The target is the phosphocarrier protein HPr from Actinomycetes, a small protein that relays phosphate during bacterial sugar uptake. The chosen site poses a mixed chemical problem. Its centre is a shallow, greasy surface of small and medium aliphatic side chains on two helices, which rewards close-fitting nonpolar groups. Its rim is polar and carries charges of both signs, so a binder's charged groups must fall beside the right partners. The binder is a nanobody, which meets this surface with its three CDR loops and part of its framework. The structures and the binding outcomes below all come from computational prediction; nothing here has been measured.

Target sequence: MTERRVKIMSRVGLHARPAALFVQTAAKAPMDVTVALDGRDPVNAKSILAVLGLDAHHGEEVTLAAAGDGAEELLTTLEGILSQEEHGRA

Starting nanobody sequence: QVQLQESGGGSVQAGGSLKLSCAASGRTFSISILGWFRQAPGQDREFVATINSEGSTDYADSVKGRFTISRDNAKNTGYLQMNSLKPEDTAVYYCAALVFYSADIYNATLYWGQGTQVTVSS

The two are predicted to dock like this:
């Protein structure tokens, strides 16, 4: 099990375009992958409704988890998506 | 633009069953994804189940094998069949719908119902 703690830098949080890209990327991966707000139950990162339902905001940290071959590369890619500032850049 | 109304909640003893309904009205022909969330007192809202327009489903681990989500697109209604209920399933259950207003997947709106109470006693 590989875990990655990531601070959400998107100004819209884990919503809108960043959430869609995150879920699309996760859905292409062959292994299970989860995302969780700190201290809360993880959700399937391949499910757009579950991800939106986290209601994760800019500046909050999430934990990404995956296991198996390619997990490290997947989590690095997903981290990159969450770490990009989008649209609301001041 | 879209209104969601849950029904079918109530009280049941552990091991029992309930079926929730989520009726959608308004501009419902664009609903791509339906789902259910729940919120117990003093806890954050948690994901329960989702179903897309093609019928593909996903569930929270805590309900897999016990809950079944379905939808009837002709009636614009979603359902959550809850079997083998446990006291831990006690919560207000909310229906949610993700509506796409164009081919652009980034142009979607998330709608919430008002909730229906489910109480499971020992």
């Amino acid at each position: 099990m590989t875990e990655r703690r990531v601070k959400i830098m998107s100004r819209v949080g884990l919503h809108a375009r960043p959430a869609a890209l995150f879920v699309q990327t996760a859905a292409k991966a062959p292994m299970d992958v989860t995302v969780a707000l700190d201290g809360r139950d993880p959700v399937n990162a391949k499910s757009i409704l579950a991800v939106l339902g986290l209601d994760a905001h800019h500046g909050e940290e999430v934990t990404l988890a995956a296991a198996g071959d390619g997990a490290e590369e997947l989590l690095t890619t997903l981290e990159g998506i969450l770490s990009q500032e989008e649209h609301g850049r001041a | 633009q879209v209104q969601l109304q849950e029904s079918g909640g109530g009280s049941v003893q552990a091991g029992g069953s309930l079926k929730l309904s989520c009726a959608a009205s308004g501009r419902t022909f664009s609903i791509s994804i339906l789902g259910w969330f729940r919120q117990a007192p003093g806890q954050d809202r948690e994901f329960v189940a989702t179903i897309n327009s093609e019928g593909s489903t996903d569930y929270a681990d805590s309900v897999k094998g016990r809950f079944t989500i379905s939808r009837d697109n002709a009636k614009n209604t979603g359902y959550l069949q809850m079997n083998s209920l446990k006291p831990e399933d006690t919560a207000v259950y909310y229906c949610a719908a993700l509506v796409f207003y164009s081919a652009d997947i980034y142009n979607a709106t998330l709608y919430w119902g008002q909730g229906t109470q489910v109480t499971v006693s020992s």

Numbering runs sequentially along each chain. On the target, the nonpolar centre includes Ala20, Ile48, Leu49, Ala50, Leu52 and Gly53, and the polar rim includes Arg17, Gln24, Arg40, Asp41 and Asn44. In the starting nanobody, Ile33, Phe37 and Thr50 pack against Leu49, Phe47 against Ala50, and Leu98 against Ile48 and Leu52. Ile105 and Tyr106 cover Ala20, with Tyr106 also on Arg17. At the rim, the binder's Asp44 forms a salt bridge with Arg40 and its Asp58 a hydrogen bond with Asn44, while its Glu46 lies near Asp41, a like charge.

### Step 1: Ile33 to Val and Ser53 to Arg

This step pairs Ile33 to Val in CDR1 with Ser53 to Arg in CDR2. The double variant's predicted affinity for the target decreases, and the starting design remains the working design. Ile33 packs on the target's Leu49, whereas Ser53 has no steady contact with the target. The model gives no reliable placement for either new side chain. Valine is smaller than isoleucine and may fill the space over Leu49 less well, but the pair does not show which substitution is responsible.

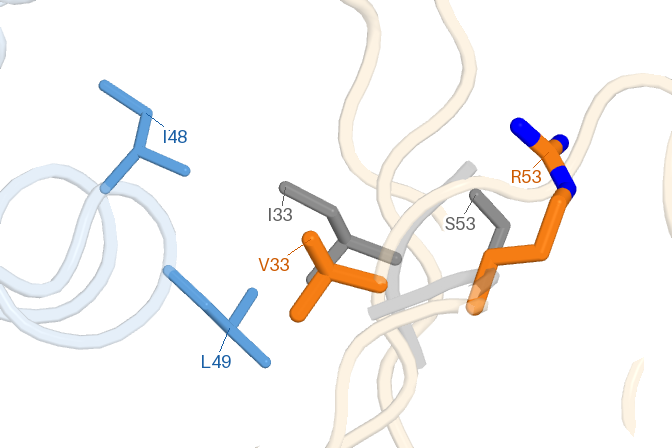
Ile33 to Val and Ser53 to Arg, with the target's Ile48 and Leu49; the old side chains are gray, the new ones orange and the target's residues blue. Each close-up shows one of several predicted models, with close polar atoms joined by dashes; the text follows the consensus of the predictions, so the two can differ.

### Step 2: Leu34 to Ile

The substitution is Leu34 to Ile, also in CDR1. With Ile34 in place, binding to the target is predicted to be weaker than for the working design, which stays unchanged. Leu34 makes only a light contact with the target's Leu49, and the pose of its replacement is too uncertain to read. The two side chains are equal in size and polarity but differ in shape, so a disturbed fit within the loop is possible. The contacts do not settle the matter.

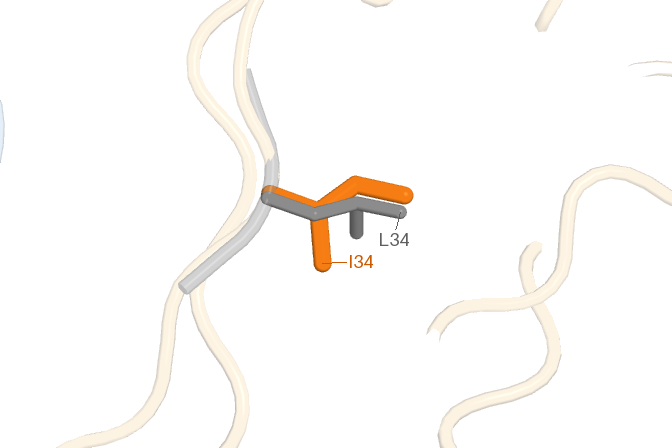
Leu34 to Ile in CDR1, where no target residue is close enough to be drawn.

### Step 3: Ile33 to Leu

The substitution is Ile33 to Leu, at the CDR1 position that faces the target's Leu49. Compared with the working design, Leu33 produces looser predicted binding, and it is not carried forward. Isoleucine packs on Leu49 in the working design; no dependable contact can be assigned to leucine. Since size and greasiness are matched, the likelier difference is shape: the branch sits elsewhere on the side chain and may suit this spot less well.

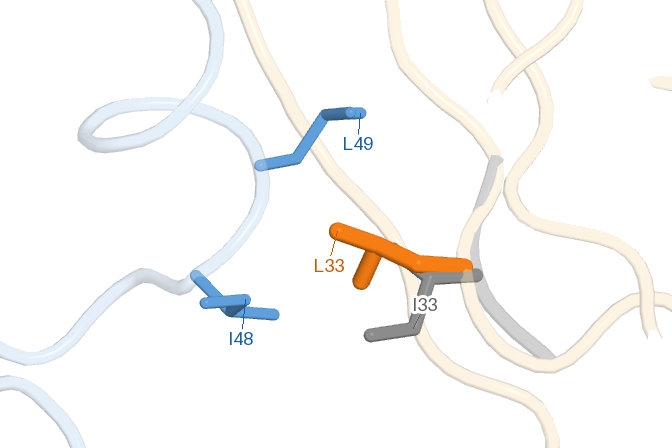
Ile33 to Leu, laid onto the working design's pose, with the target's Ile48 and Leu49.

### Step 4: Tyr106 to Ala

The substitution is Tyr106 to Ala, in CDR3. In the modelled complex, the Ala106 variant binds more favorably than the working design and replaces it. Tyr106 packs on the target's Arg17 and Ala20; Ala106 keeps only the packing on Arg17. Meanwhile the neighbouring Ile105, already on Ala20, gains packing on Gln24. One inference is that the bulky aromatic ring is not needed here, and that a small residue leaves Ile105 freer to settle against the helix.

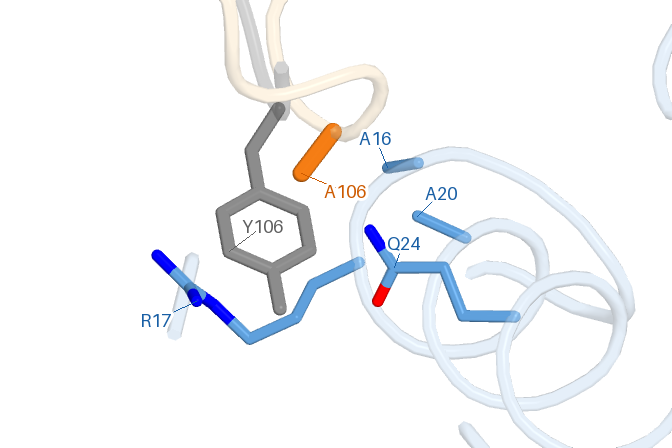
Tyr106 to Ala, with the target's Ala16, Arg17, Ala20 and Gln24.

### Step 5: Ile105 to Pro

The substitution is Ile105 to Pro, in CDR3 beside the new Ala106. The computed verdict is that it greatly reduces binding, so the working design keeps isoleucine. Ile105 packs on the target's Ala20 and Gln24, and the model offers no trustworthy position for proline. Proline has a smaller, rigid ring in place of a flexible aliphatic chain, and it restricts the backbone. Either change could plausibly cost the loop its grip on this helix.

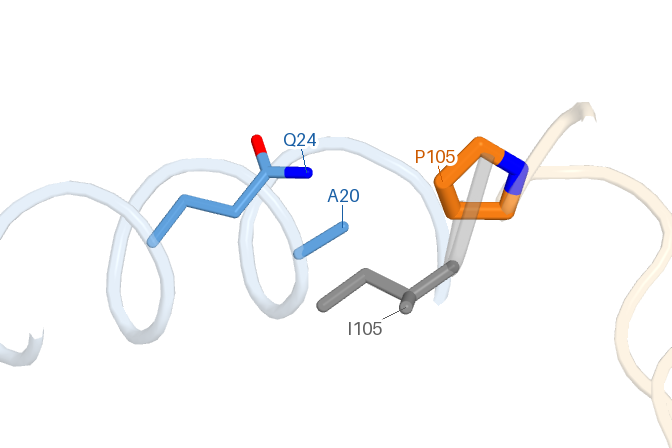
Ile105 to Pro, laid onto the working design's pose, with the target's Ala20 and Gln24.

### Step 6: Leu98 to Gly

The substitution is Leu98 to Gly, in CDR3. The Gly98 variant's predicted affinity for the target falls sharply, and Leu98 is retained. Leucine packs on the target's Ile48 and Leu52, in the nonpolar centre of the site. Glycine has no side chain with which to replace that packing, and its pose is not confidently modelled. The loss of a greasy group from a greasy surface is a sufficient, though inferred, explanation.

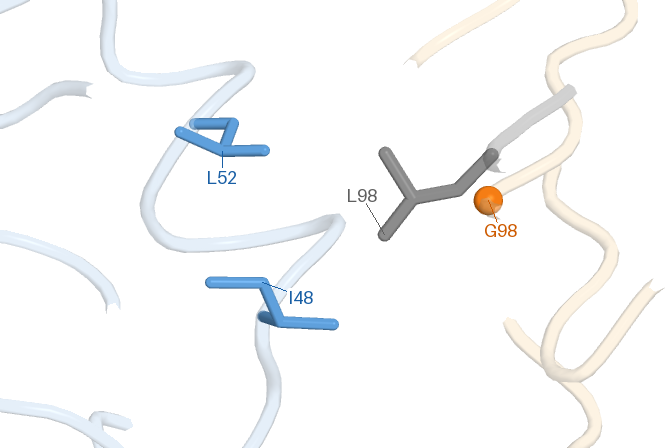
Leu98 to Gly, with the target's Ile48 and Leu52.

### Step 7: Thr50 to Leu and Leu110 to Phe

Two substitutions come together: Thr50 to Leu in CDR2 and Leu110 to Phe in CDR3. With both in place, binding to the target is predicted to be much weaker than for the working design, which is kept. Thr50 packs on the target's Leu49, while Leu110 only grazes Leu49 and Leu52. Neither replacement has a pose that can be relied on. Both are larger than the residues they replace, so crowding is a reasonable suspicion, but the blame cannot be divided between them.

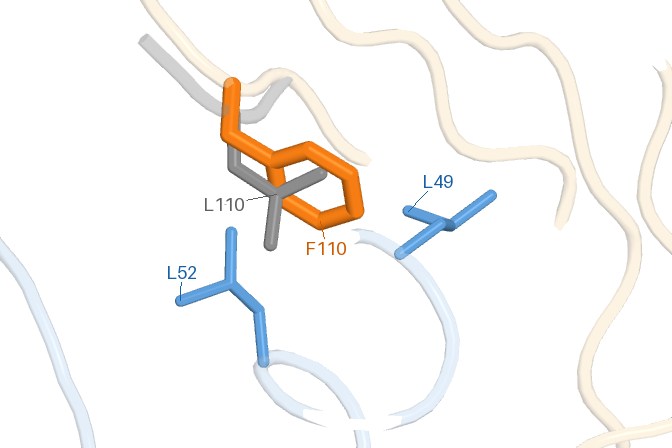
Leu110 to Phe, one of the pair, laid onto the working design's pose, with the target's Leu49 and Leu52.

### Step 8: Ala106 to Asp

The substitution is Ala106 to Asp, at the CDR3 position altered in step 4. Compared with the working design, Asp106 produces far looser predicted binding, and alanine stays. Ala106 packs on the target's Arg17. An acid near an arginine might look attractive on charge alone, yet no confident placement supports a salt bridge. The contacts do not explain the size of the loss; they show only that a nearby opposite charge is no guarantee of a gain.

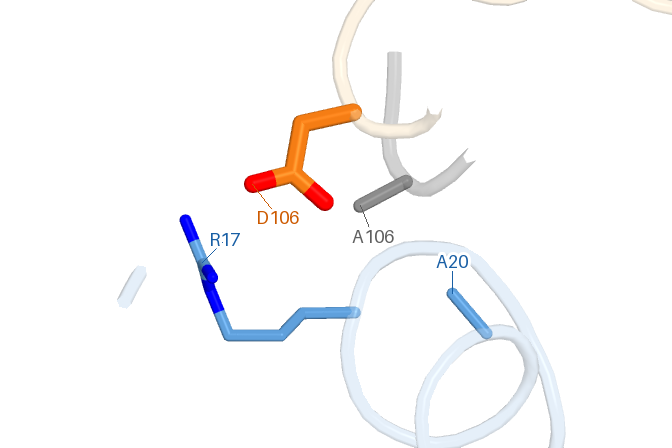
Ala106 to Asp, laid onto the working design's pose, with the target's Arg17 and Ala20.

### Step 9: Asp104 to Ser and Leu110 to Ile

This step joins Asp104 to Ser and Leu110 to Ile, both in CDR3. In the modelled complex, the double variant binds far less favorably than the working design, and neither change is kept. At this stage Asp104 has no steady contact with the target, and Leu110 touches Leu49 and Leu52 only lightly. The new side chains cannot be placed with confidence. Serine removes a negative charge and isoleucine changes a side chain's shape, but the contacts do not show which matters.

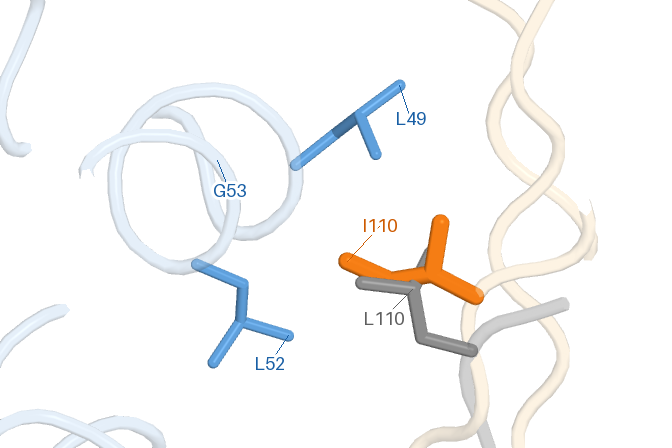
Leu110 to Ile, one of the pair, with the target's Leu49, Leu52 and Gly53.

### Step 10: Ala108 to Phe

The substitution is Ala108 to Phe, in CDR3. The computed verdict is a large improvement in binding, and Phe108 enters the working design alongside Ala106. Ala108 has no steady contact with the target. Phenylalanine packs on the target's Ala16 and Leu52, adding a nonpolar contact where there was none. A large aromatic side chain plausibly reaches and covers a greasy surface that alanine is too small to use.

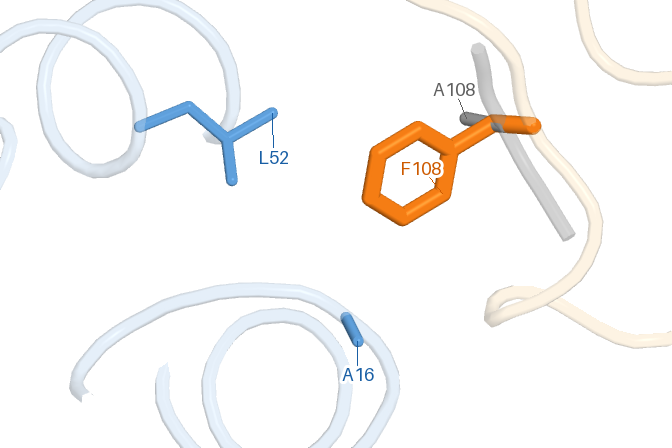
Ala108 to Phe, with the target's Ala16 and Leu52.

### Step 11: Phe108 to Glu

The substitution is Phe108 to Glu, at the same CDR3 position. The Glu108 variant's predicted affinity for the target drops by a large margin, so phenylalanine stays. Phe108 packs on the target's Ala16 and Leu52, and the model does not place glutamate reliably. A charged side chain is poorly suited to these two nonpolar neighbours, and burying its charge against them would be expected to carry a cost.

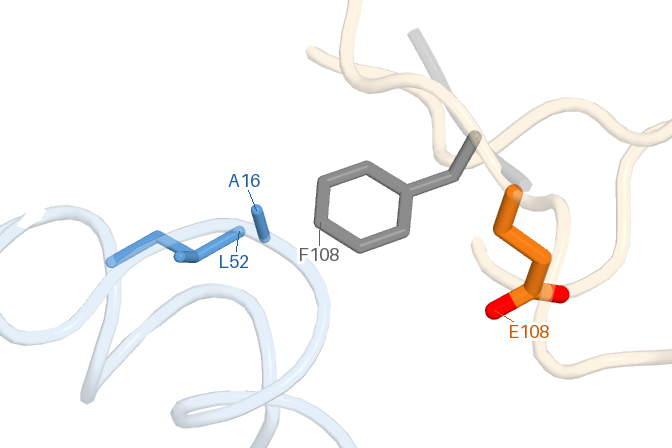
Phe108 to Glu, with the target's Ala16 and Leu52.

### Step 12: Ser53 to Thr and Asn107 to Asp

Two substitutions are combined: Ser53 to Thr in CDR2 and Asn107 to Asp in CDR3. With both in place, binding to the target is predicted to be stronger than for the working design, and both are carried forward. Neither position has a steady contact with the target before or after. The one listed change elsewhere is a loss, as Ile105 no longer packs on Gln24. The contacts therefore do not explain the gain, and it cannot be assigned to either substitution.

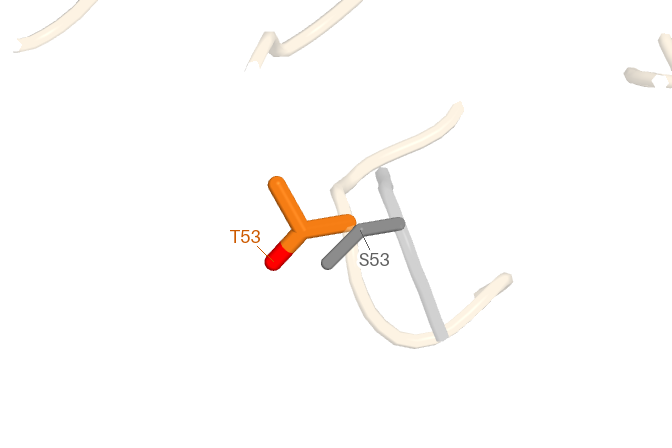
Ser53 to Thr, one of the pair, where no target residue is close enough to be drawn.

### Step 13: Ala96 to Ile

The substitution is Ala96 to Ile, at the start of CDR3. Compared with the working design, Ile96 produces much looser predicted binding, and alanine is kept. Ala96 packs on the target's Leu49, but the larger isoleucine only brushes it. Phe47 and Thr50 gain packing on Leu49, while Asp44 loses its packing on Arg40 and Leu98 its packing on Leu52. The binder's Asp61 also comes near Asp41, a like charge. The extra bulk probably displaces neighbours that were better placed.

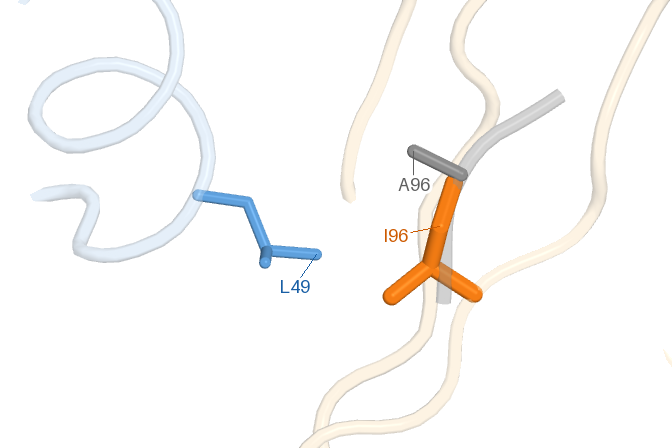
Ala96 to Ile, with the target's Leu49.

### Step 14: Ala96 to Val and Phe108 to Leu

This step pairs Ala96 to Val with Phe108 to Leu, both in CDR3. In the modelled complex, the double variant binds far less favorably than the working design, which remains unchanged. Ala96 packs on the target's Leu49, and Phe108 on Ala16 and Leu52; neither replacement has a dependable pose. Valine adds bulk at position 96, and leucine gives up the aromatic ring at 108. Either could contribute, but their effects are not separated.

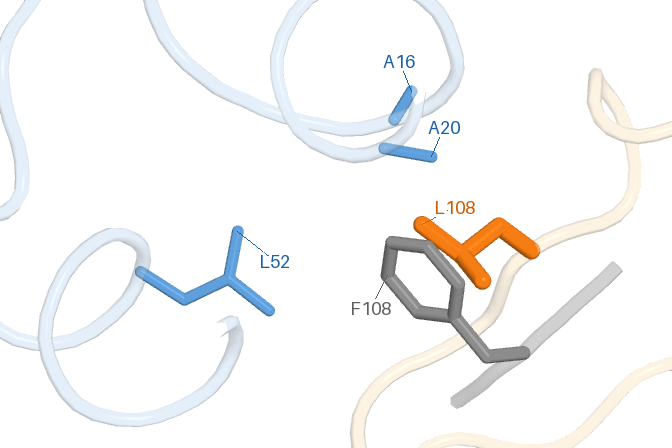
Phe108 to Leu, one of the pair, with the target's Ala16, Ala20 and Leu52.

### Step 15: Ile33 to Leu and Phe108 to Ile

Here Ile33 to Leu in CDR1 is combined with Phe108 to Ile in CDR3. The computed verdict is a large reduction in binding, and both original residues stay. Ile33 packs on the target's Leu49 and Phe108 on Ala16 and Leu52, while the new side chains have no settled placement. Ile33 to Leu alone also weakens predicted binding in step 3, though in an earlier design. Losing the aromatic ring may add to the damage, but its share remains unknown.

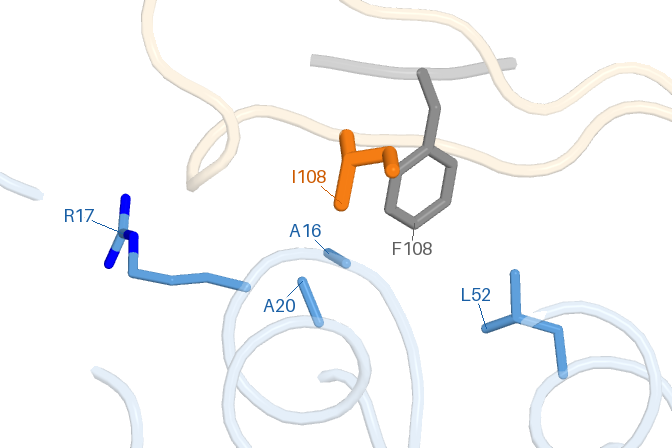
Phe108 to Ile, one of the pair, with the target's Ala16, Arg17, Ala20 and Leu52.

### Step 16: Asp104 to His

The substitution is Asp104 to His, in CDR3. The His104 variant's predicted affinity for the target decreases, and aspartate is retained. In the current working design, Asp104 forms a salt bridge with the target's Arg17; His104 has no steady contact. Histidine is neutral or positively charged, so it cannot supply the negative charge that pairs with arginine. Loss of that pairing is the natural inference.

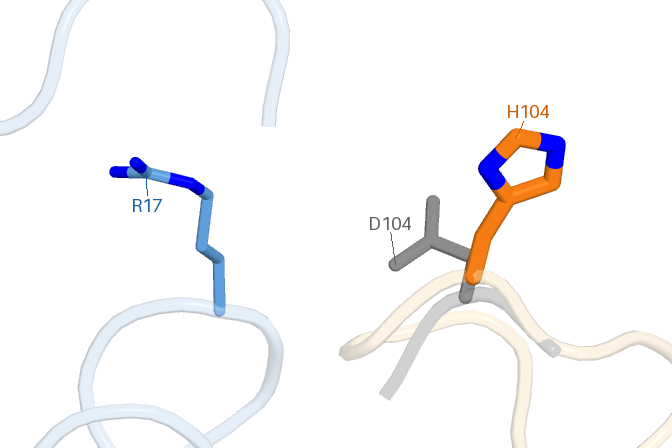
Asp104 to His, with the target's Arg17.

### Step 17: Ile105 to Asn

The substitution is Ile105 to Asn, in CDR3. With Asn105 in place, binding to the target is predicted to be weaker than for the working design, so isoleucine stays. Ile105 packs on the target's Ala20, whereas Asn105 only lightly touches Ala20 and Gln24. The backbone of the binder's Asp104 gains a hydrogen bond to Gln24, which evidently does not compensate in the prediction. A polar amide is probably a poor substitute for an aliphatic group against Ala20.

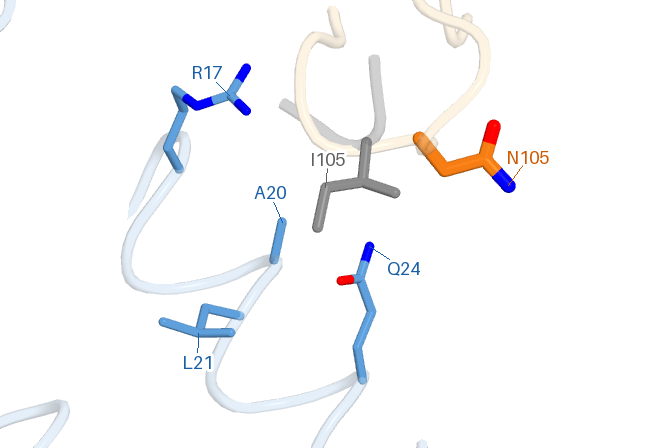
Ile105 to Asn, with the target's Arg17, Ala20, Leu21 and Gln24.

### The resulting design and what the site wants

The best design overall is the one in place since step 12. It carries Thr53, Ala106, Asp107 and Phe108, and is predicted to bind far better than the starting nanobody.

Final nanobody sequence: QVQLQESGGGSVQAGGSLKLSCAASGRTFSISILGWFRQAPGQDREFVATINTEGSTDYADSVKGRFTISRDNAKNTGYLQMNSLKPEDTAVYYCAALVFYSADIADFTLYWGQGTQVTVSS

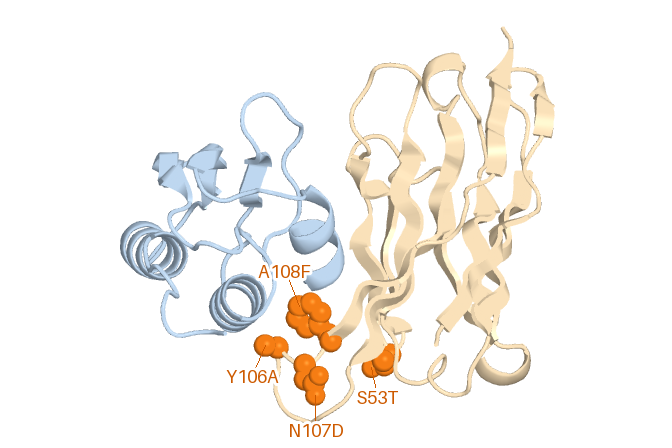
The whole final complex, with the target pale blue, the binder pale orange and the side chains that differ from the start shown as orange spheres.

The predictions favor a binder that covers the target's nonpolar centre with well-fitted greasy side chains. Position 108 favors phenylalanine, which packs on Ala16 and Leu52: alanine is weaker and glutamate much worse, while leucine and isoleucine fail only in combination with other changes. Leucine at 98 supplies packing on Ile48 and Leu52 that glycine cannot. Isoleucine at 105 suits Ala20 better than proline or asparagine, and isoleucine at 33 suits Leu49 better than leucine; valine there is less certain, having appeared only in a pair.

Size matters as much as greasiness. Position 96 favors alanine over isoleucine against Leu49, with valine untested alone. Position 106 favors alanine over both tyrosine and aspartate.

At the rim, the predictions favor an acid at 104 to pair with Arg17, and the binder's Asp44 and Asp58 keep their partners Arg40 and Asn44 throughout the accepted designs. Acids placed at 106 or 108 do not help, so negative charge is useful only in particular places. The benefit of Thr53 with Asp107 remains a joint, unexplained result. What to avoid is added bulk at 96, polar or rigid replacements at 105, and charge against the greasy centre.